Nanobody variants against a DUF488 family protein

The starting design was a nanobody modelled against a mostly helical face of its target, a DUF488 family protein from the Terrabacteria group. Every structure and outcome here was computed, not measured.

The target sequence: MTSTQVRVQRVYDTRRADGGARVLVDRVWPRGISKKDLHLDDWNSDVAPSSGLRKWYGHDPGKFAEFRRRYHAELREPNARQALERLLDQARDGVLVLLTATKDVEHSHAAVLADLLQR

The starting nanobody: EVQLVESGGGLVQPGGSLRLSCAASGFFFILYDMSWVRQAPGKGLEWIGTITMRGDTYYNPSLKSLVTISRDNSKNTLYLQMNSLRAEDTATYYCAASPTNDDPSDLSALLYWGQGTTVTVSS

A model of the two together, with the target as the first chain:
Amino acid sequence: MTSTQVRVQRVYDTRRADGGARVLVDRVWPRGISKKDLHLDDWNSDVAPSSGLRKWYGHDPGKFAEFRRRYHAELREPNARQALERLLDQARDGVLVLLTATKDVEHSHAAVLADLLQR
Amino acid sequence: EVQLVESGGGLVQPGGSLRLSCAASGFFFILYDMSWVRQAPGKGLEWIGTITMRGDTYYNPSLKSLVTISRDNSKNTLYLQMNSLRAEDTATYYCAASPTNDDPSDLSALLYWGQGTTVTVSS
């Protein structure tokens, strides 16, 4: 039985993860990057936090625990739940690389997703 | 594939106790409310109780003193403790999962169901 391997990487990181599916999990396309340069297998915008939640969070590490709780609640909604399940299917096929433009990856929605997928 | 697998059923004497387990896989267990439902032979479904993703519990008022529901998110497992069992508690016991929690007693909101485990209370 193959264990799930989920990685989080910034879209601006010049190194490339070898193998696996590369899935953008931001709601909005990253500035300054073309589709050709990103080498994307899927753009899963429906899994991203709502605009309201993102604005409230402001990427403040002090708010991360509360952000995680609110984001978990958003992931219960039908469209977000289906989007999360699609990521799970992709993770079962091998390595899954979650791509985000977020600077502080450790306190990002992508980190929350990676934790859920590896449980 | 989503699976809910109940275990721990069997024959128990009146007055006895029994603990049922439900192992979950294939979905994000920690994001779901989990319920126990039973069906006595020849009867309809009876909601036993629900434990929310946050750990709050809600019980059928007629069963509240006899049952305790708990969950272990690290093991993706739901539990039902039953005490002071009587013949009328003979039933198939199902675990089920809901992505919503508007009304925990609303069985139509239950999305995933296990196959059930049979409990027989008899001398």
């Amino acid at each position: 039985m193959t264990s799930t391997q989920v990685r989080v990487q910034r879209v601006y990181d010049t190194r490339r993860a070898d193998g696996g599916a590369r899935v953008l999990v931001d709601r909005v396309w990253p500035r300054g990057i073309s589709k050709k340069d990103l080498h994307l297998d899927d753009w899963n915008s429906d899994v991203a936090p709502s605009s309201g939640l993102r604005k409230w969070y402001g990427h403040d590490p002090g708010k991360f625990a509360e952000f995680r709780r609110r984001y978990h609640a958003e992931l219960r909604e039908p469209n977000a739940r289906q989007a999360l399940e699609r990521l799970l299917d992709q993770a079962r096929d091998g390595v899954l690389v979650l791509l985000t433009a977020t600077k502080d990856v450790e306190h990002s929605h992508a980190a929350v997703l990676a934790d859920l997928l590896q449980r | 594939e989503v699976q809910l697998v109940e275990s721990g059923g069997g024959l128990v004497q009146p007055g006895g106790s029994l603990r049922l387990s439900c192992a979950a896989s294939g979905f994000f267990f920690i994001l779901y409310d989990m319920s126990w439902v039973r069906q006595a032979p020849g009867k309809g479904l009876e909601w036993i109780g629900t434990i929310t993703m946050r750990g709050d519990t809600y019980y059928n008022p007629s069963l509240k003193s006899l049952v305790t529901i708990s969950r272990d998110n690290s093991k993706n497992t739901l539990y039902l403790q039953m005490n002071s069992l009587r013949a009328e508690d003979t039933a198939t016991y199902y675990c089920a999962a809901s992505p919503t929690n508007d009304d925990p007693s609303d069985l139509s909101a239950l999305l995933y169901w296990g196959q059930g485990t049979t409990v027989t209370v008899s001398s």

Numbering runs sequentially along each chain, not by an antibody scheme. In the binder's CDR1 loop, Phe28 lay on a leucine-rich patch, with Ile30 and Leu31 also touching the target. Asp33 formed a salt bridge with target Arg76, which was also contacted by Met53 in CDR2 and Pro99 in CDR3. Each candidate was made from the best design so far, the incumbent, and compared with it.

The first mutation was Leu31Asp. The binder's leucine had rested against target His72, its backbone hydrogen bonded to Arg76. The variant's predicted affinity for the target decreased. No reliable pose emerged, perhaps because a carboxylate is costly to bury near the target's leucines.

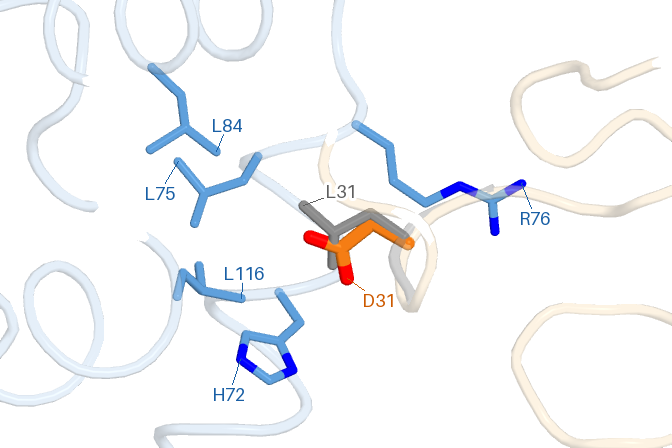
Leu31Asp overlaid on the earlier pose near target His72, Leu75 and Arg76, with the old side chain gray, the new one orange and target residues blue. Dashes in these pictures mark polar contacts in a single prediction; some don't hold up in repeat predictions, and the text doesn't count them.

Met53Leu changed a CDR2 residue that lay against target His72 and Arg76. What it did, basically, was reduce predicted binding. The variant could not be placed with confidence. A branched side chain may have fitted this pose less easily than flexible methionine.

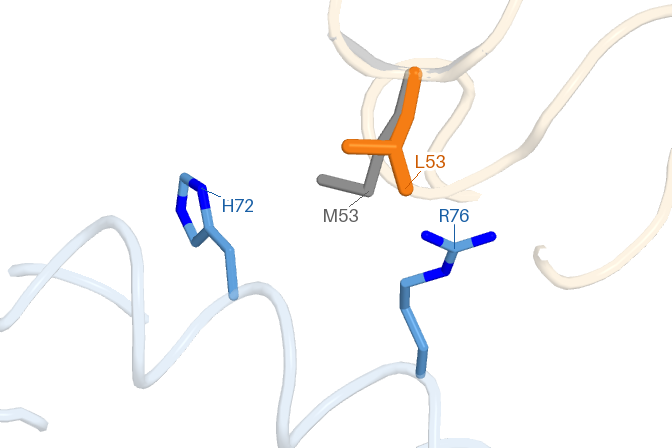
Met53Leu overlaid on the earlier pose, with target His72 and Arg76.

Thr100Trp replaced a CDR3 threonine that only grazed target Arg76. Once it was introduced, the nanobody became a weaker binder in the prediction. Its pose was uncertain, and the large indole ring may simply have lacked room.

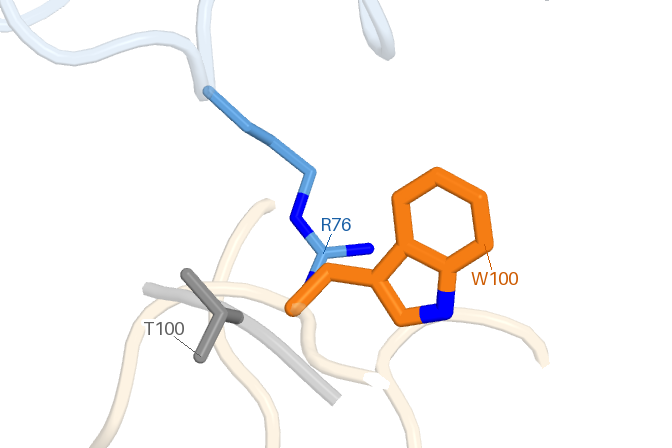
Thr100Trp overlaid on the earlier pose beside target Arg76.

Next door, Pro99Gln removed a proline that touched target Arg81 and made a backbone hydrogen bond to Arg76. The variant's computed affinity decreased. It had no dependable pose, possibly because proline's rigidity had helped shape the loop.

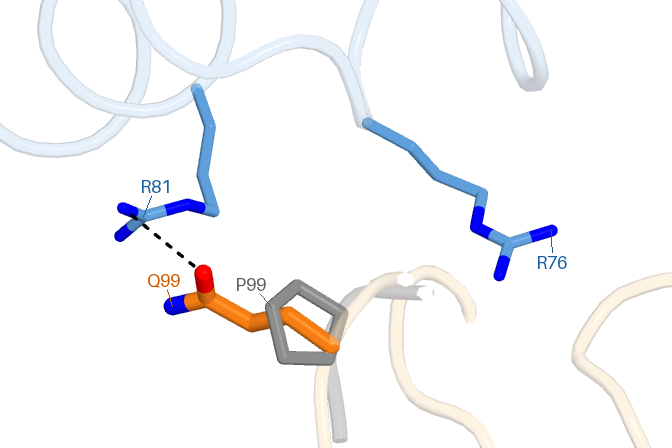
Pro99Gln with target Arg76 and Arg81.

Phe28Thr and Asn101Ser came together. The binder's phenylalanine had covered target Leu84, Glu85, Leu88, Leu116 and Leu117, while its asparagine just brushed Arg76. What the pair did was reduce modelled binding, with no trustworthy pose. Losing a large hydrophobic contact was a plausible cause, although the two mutations were not separated.

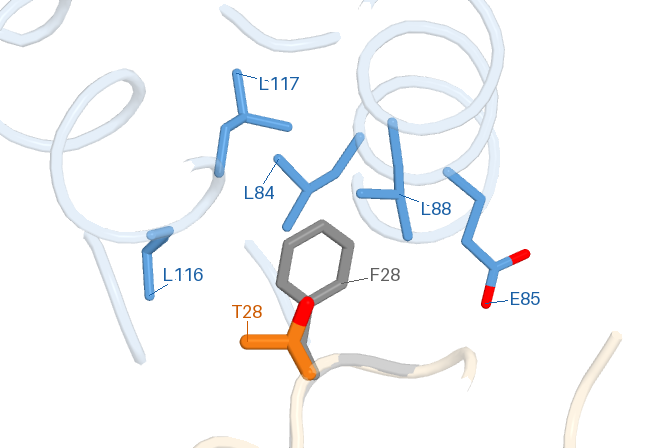
Phe28Thr overlaid on the earlier pose among target Leu84, Leu88 and Leu116.

Another candidate combined Phe28Leu, at that same leucine patch, with Tyr112Asn, at a CDR3 tyrosine that scarcely reached target Glu85. Once both were introduced, the nanobody became a tighter predicted binder and the new incumbent. The pose shifted. Leu28 lay against target Arg81, Leu84 and Glu85, and Asn112 made no steady contact. Binder Leu31 left His72 and gained packing against Leu75, Arg76 and Leu84, while binder Ile30 lost Leu116 and Arg119. The smaller side chain at 28 may have let CDR1 settle differently, but this candidate alone could not divide the credit.

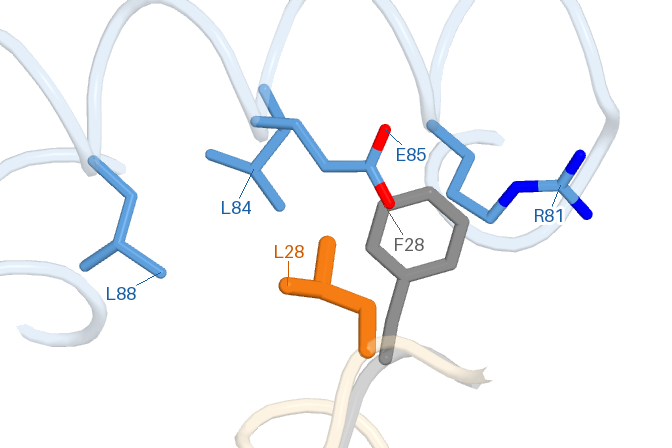
Phe28Leu, with the old binder overlaid on the new pose, near target Arg81, Leu84 and Glu85.

Thr100Glu put an acid where the binder's threonine had lightly touched target Arg76. The variant's predicted affinity increased, and it became the incumbent. Glu100 formed a salt bridge with Arg76 and both packed against and hydrogen bonded to target His72, while binder Ile30 regained Leu116. Glutamate probably had the reach and charge to use this basic patch.

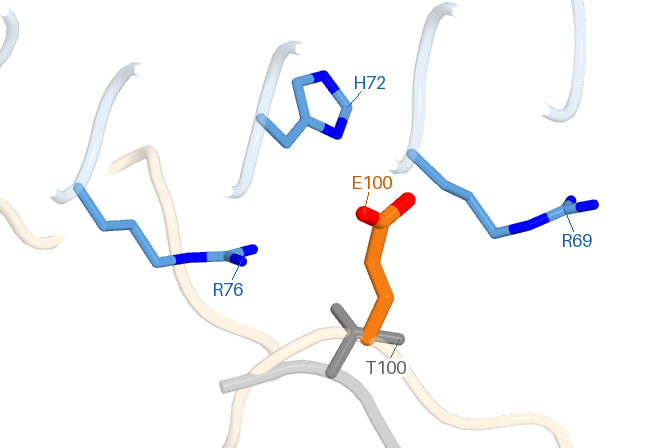
Thr100Glu with target Arg69, His72 and Arg76.

Leu28Phe restored the aromatic ring where the binder's leucine met target Arg81, Leu84 and Glu85. What it did was reduce predicted binding, so leucine stayed. The ring kept those partners and added Leu88, and binder Leu31 picked up His72, but the framework residue Asn73 lost its backbone hydrogen bond to target Arg92. Extra bulk may have bought local contact at the expense of the fit elsewhere.

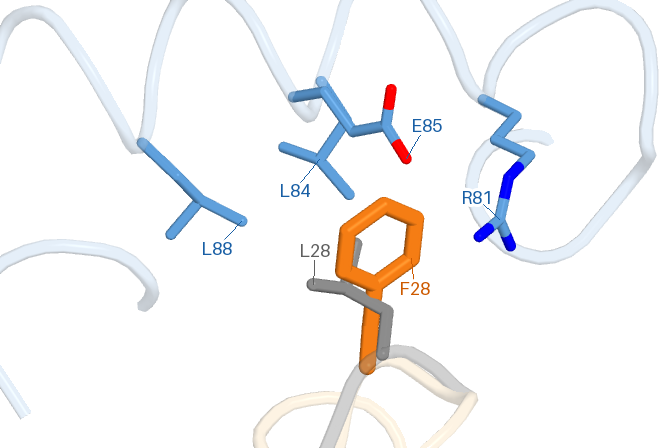
Leu28Phe with target Arg81, Leu84, Glu85 and Leu88.

Tyr32Pro replaced a CDR1 tyrosine that leaned on target Arg76. With it in place, the nanobody was predicted to be a far weaker binder, and its pose was unresolved. Proline removes both the aromatic ring and the backbone amide hydrogen, so it could have distorted the loop as well as costing a contact.

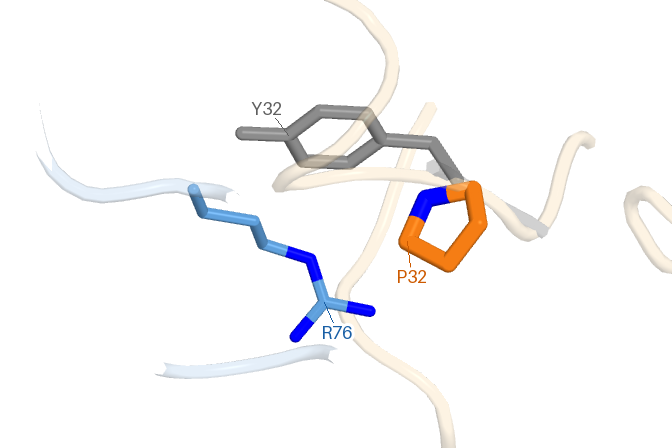
Tyr32Pro overlaid on the earlier pose beside target Arg76.

Leu28Lys brought a positive charge to the binder position facing target Arg81, Leu84 and Glu85. The variant's computed affinity decreased sharply, and no convincing pose was found. Any attraction to Glu85 was presumably outweighed by putting a charge beside Leu84 and Arg81.

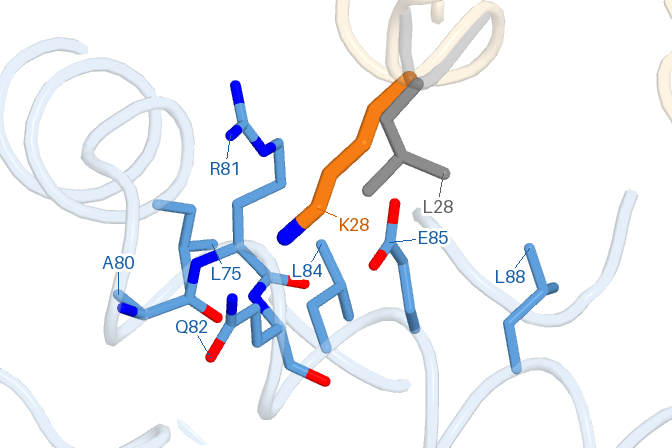
Leu28Lys overlaid on the earlier pose near target Arg81, Leu84 and Glu85.

Leu31Arg changed the binder leucine now nestled among target Leu75, Arg76, Leu84 and Leu116. What it did, basically, was cut predicted binding severely, leaving no reliable pose. Together with the earlier aspartate, this suggested that the site disfavored charge of either sign.

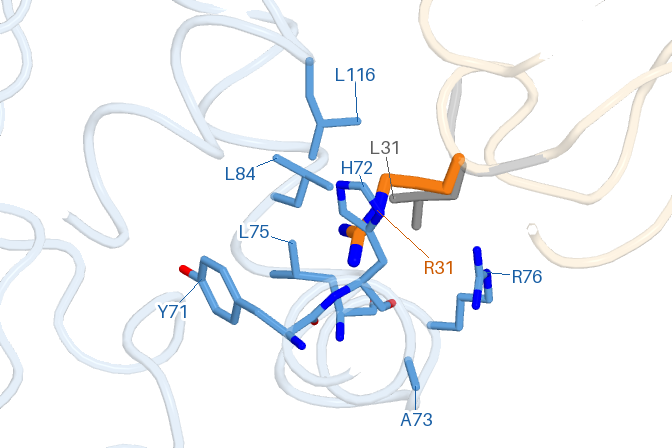
Leu31Arg overlaid on the earlier pose among target Leu75, Arg76, Leu84 and Leu116.

Leu31Ile and Met53His altered that same leucine and the binder methionine resting on target His72. Once they were introduced, the nanobody became a much weaker binder in the model and could not be positioned confidently. Isoleucine's branching near the backbone, histidine's polarity, or both might have been responsible.

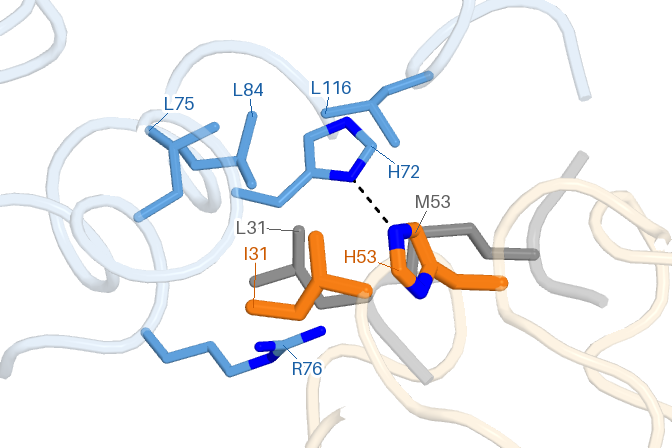
Leu31Ile and Met53His with target His72, Leu75, Arg76 and Leu84.

Glu100Lys reversed the charge of the binder residue that engaged target His72 and Arg76. The variant's predicted affinity fell steeply. There was no credible pose, probably because a salt bridge had given way to repulsion.

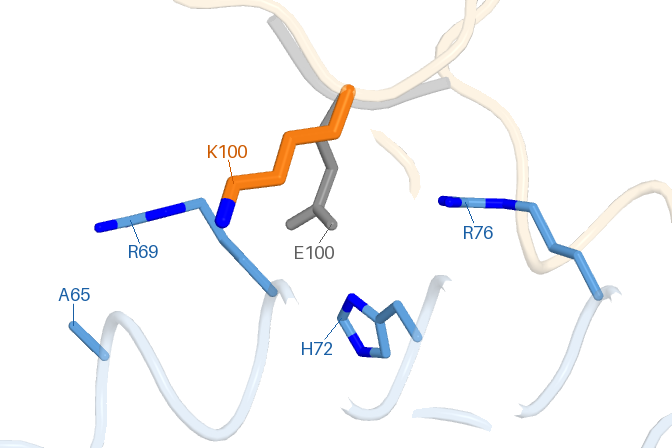
Glu100Lys overlaid on the earlier pose near target Arg69, His72 and Arg76.

Met53Leu was then made in the current incumbent, whose methionine touched target His72. What it did here was boost predicted binding, and it was carried forward. Leu53 also lay against His72, so the contacts did not explain the gain. The same mutation had hurt the starting design, where methionine also touched Arg76. The shifted pose or the arrival of Glu100 may have changed what fitted here.

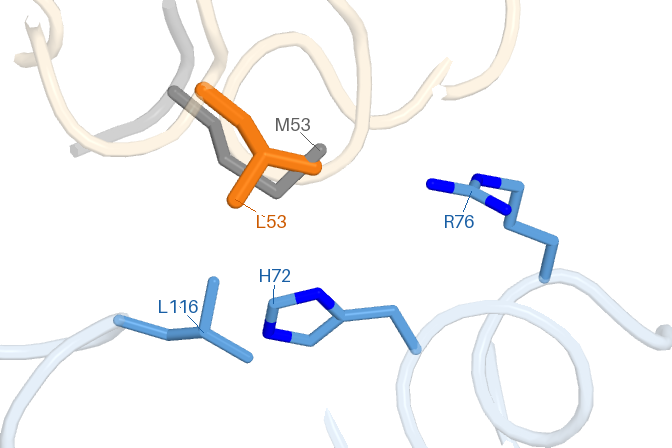
Met53Leu with target His72, Arg76 and Leu116.

Arg54Tyr replaced a CDR2 arginine that formed a salt bridge with target Asp115, packed against Arg68 and made a backbone hydrogen bond to Arg119, close to the positive charges of both. Once it was introduced, the nanobody became a weaker predicted binder. Tyr54 hydrogen bonded to Arg68 and lay against Arg68, His72 and Arg119. Those contacts apparently did not repay the lost salt bridge and backbone bond.

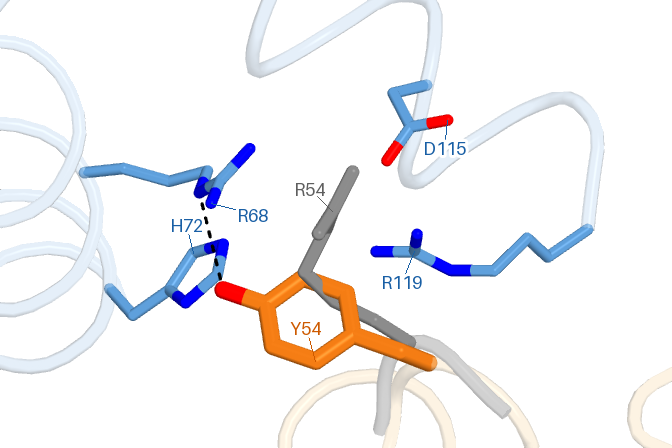
Arg54Tyr with target Arg68, His72, Asp115 and Arg119.

Arg54Lys and Pro99Ser changed the binder arginine paired with target Asp115 and a proline that by now only skimmed target Arg76. The variant's modelled affinity decreased greatly. Lys54 kept the backbone bond to Arg119 and stayed near the like charge of Arg68, but lost the salt bridge, while Ser99 packed against Arg76. Lysine's shorter reach or a looser CDR3 could have been to blame.

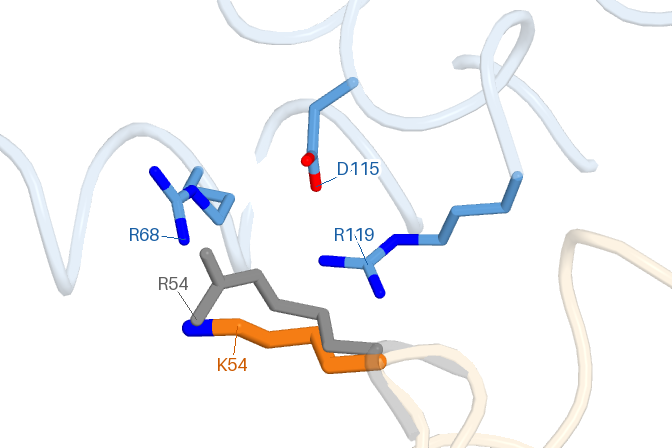
Arg54Lys with target Arg68, Asp115 and Arg119.

Arg54Phe and Pro99Gln replaced the same two binder residues, facing target Asp115 and Arg76 respectively. What they did was reduce predicted binding by a wide margin. Phe54 touched target Arg68, His72, Asp115 and Arg119 and kept the backbone bond, and Gln99 rested on Arg76. Again the salt bridge and the proline went together, so neither loss could be singled out.

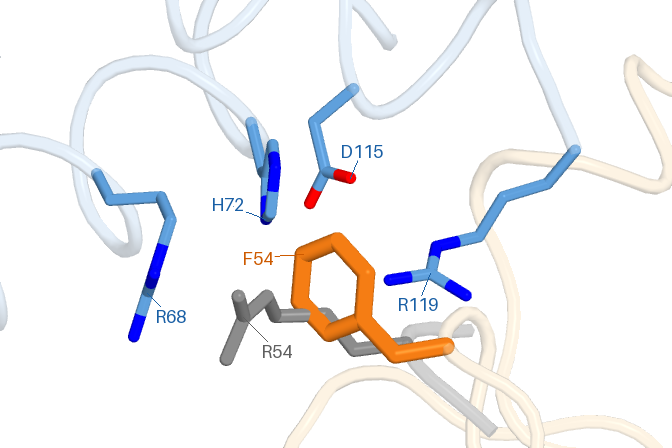
Arg54Phe with target Arg68, His72, Asp115 and Arg119.

The best design overall carried Phe28Leu, Met53Leu, Thr100Glu and Tyr112Asn. It was predicted to bind far better than the start, with a confidently modelled interface.

Its sequence: EVQLVESGGGLVQPGGSLRLSCAASGFLFILYDMSWVRQAPGKGLEWIGTITLRGDTYYNPSLKSLVTISRDNSKNTLYLQMNSLRAEDTATYYCAASPENDDPSDLSALLNWGQGTTVTVSS

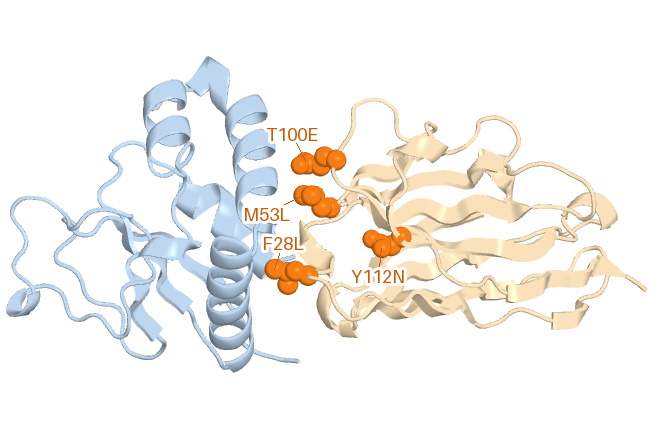
The whole final complex, with the target pale blue, the binder pale orange and side chains that differ from the start as orange spheres.

Against this target, the predictions favored a hydrophobic CDR1 on the leucine patch. That meant leucine at binder position 28 against target Leu84, Ile30 against Leu88 and Leu116, and Leu31 among Leu75, Leu84 and Leu116. Around target His72 and Arg76, they favored the binder's Tyr32, an acid at 100 and, in this pose, leucine at 53. Arginine at binder position 54 supplied the salt bridge to target Asp115, and framework Asn73 added hydrogen bonds to target Arg92 and Arg119.

The predictions disfavored lysine or the bulkier phenylalanine at binder position 28, either charge at 31, proline at 32, and tryptophan or lysine at 100. Every candidate that gave up Arg54 or Pro99 also fared worse. At both 28 and 54, touching more of the target did not improve predicted binding when a hydrogen bond or salt bridge was lost in the exchange.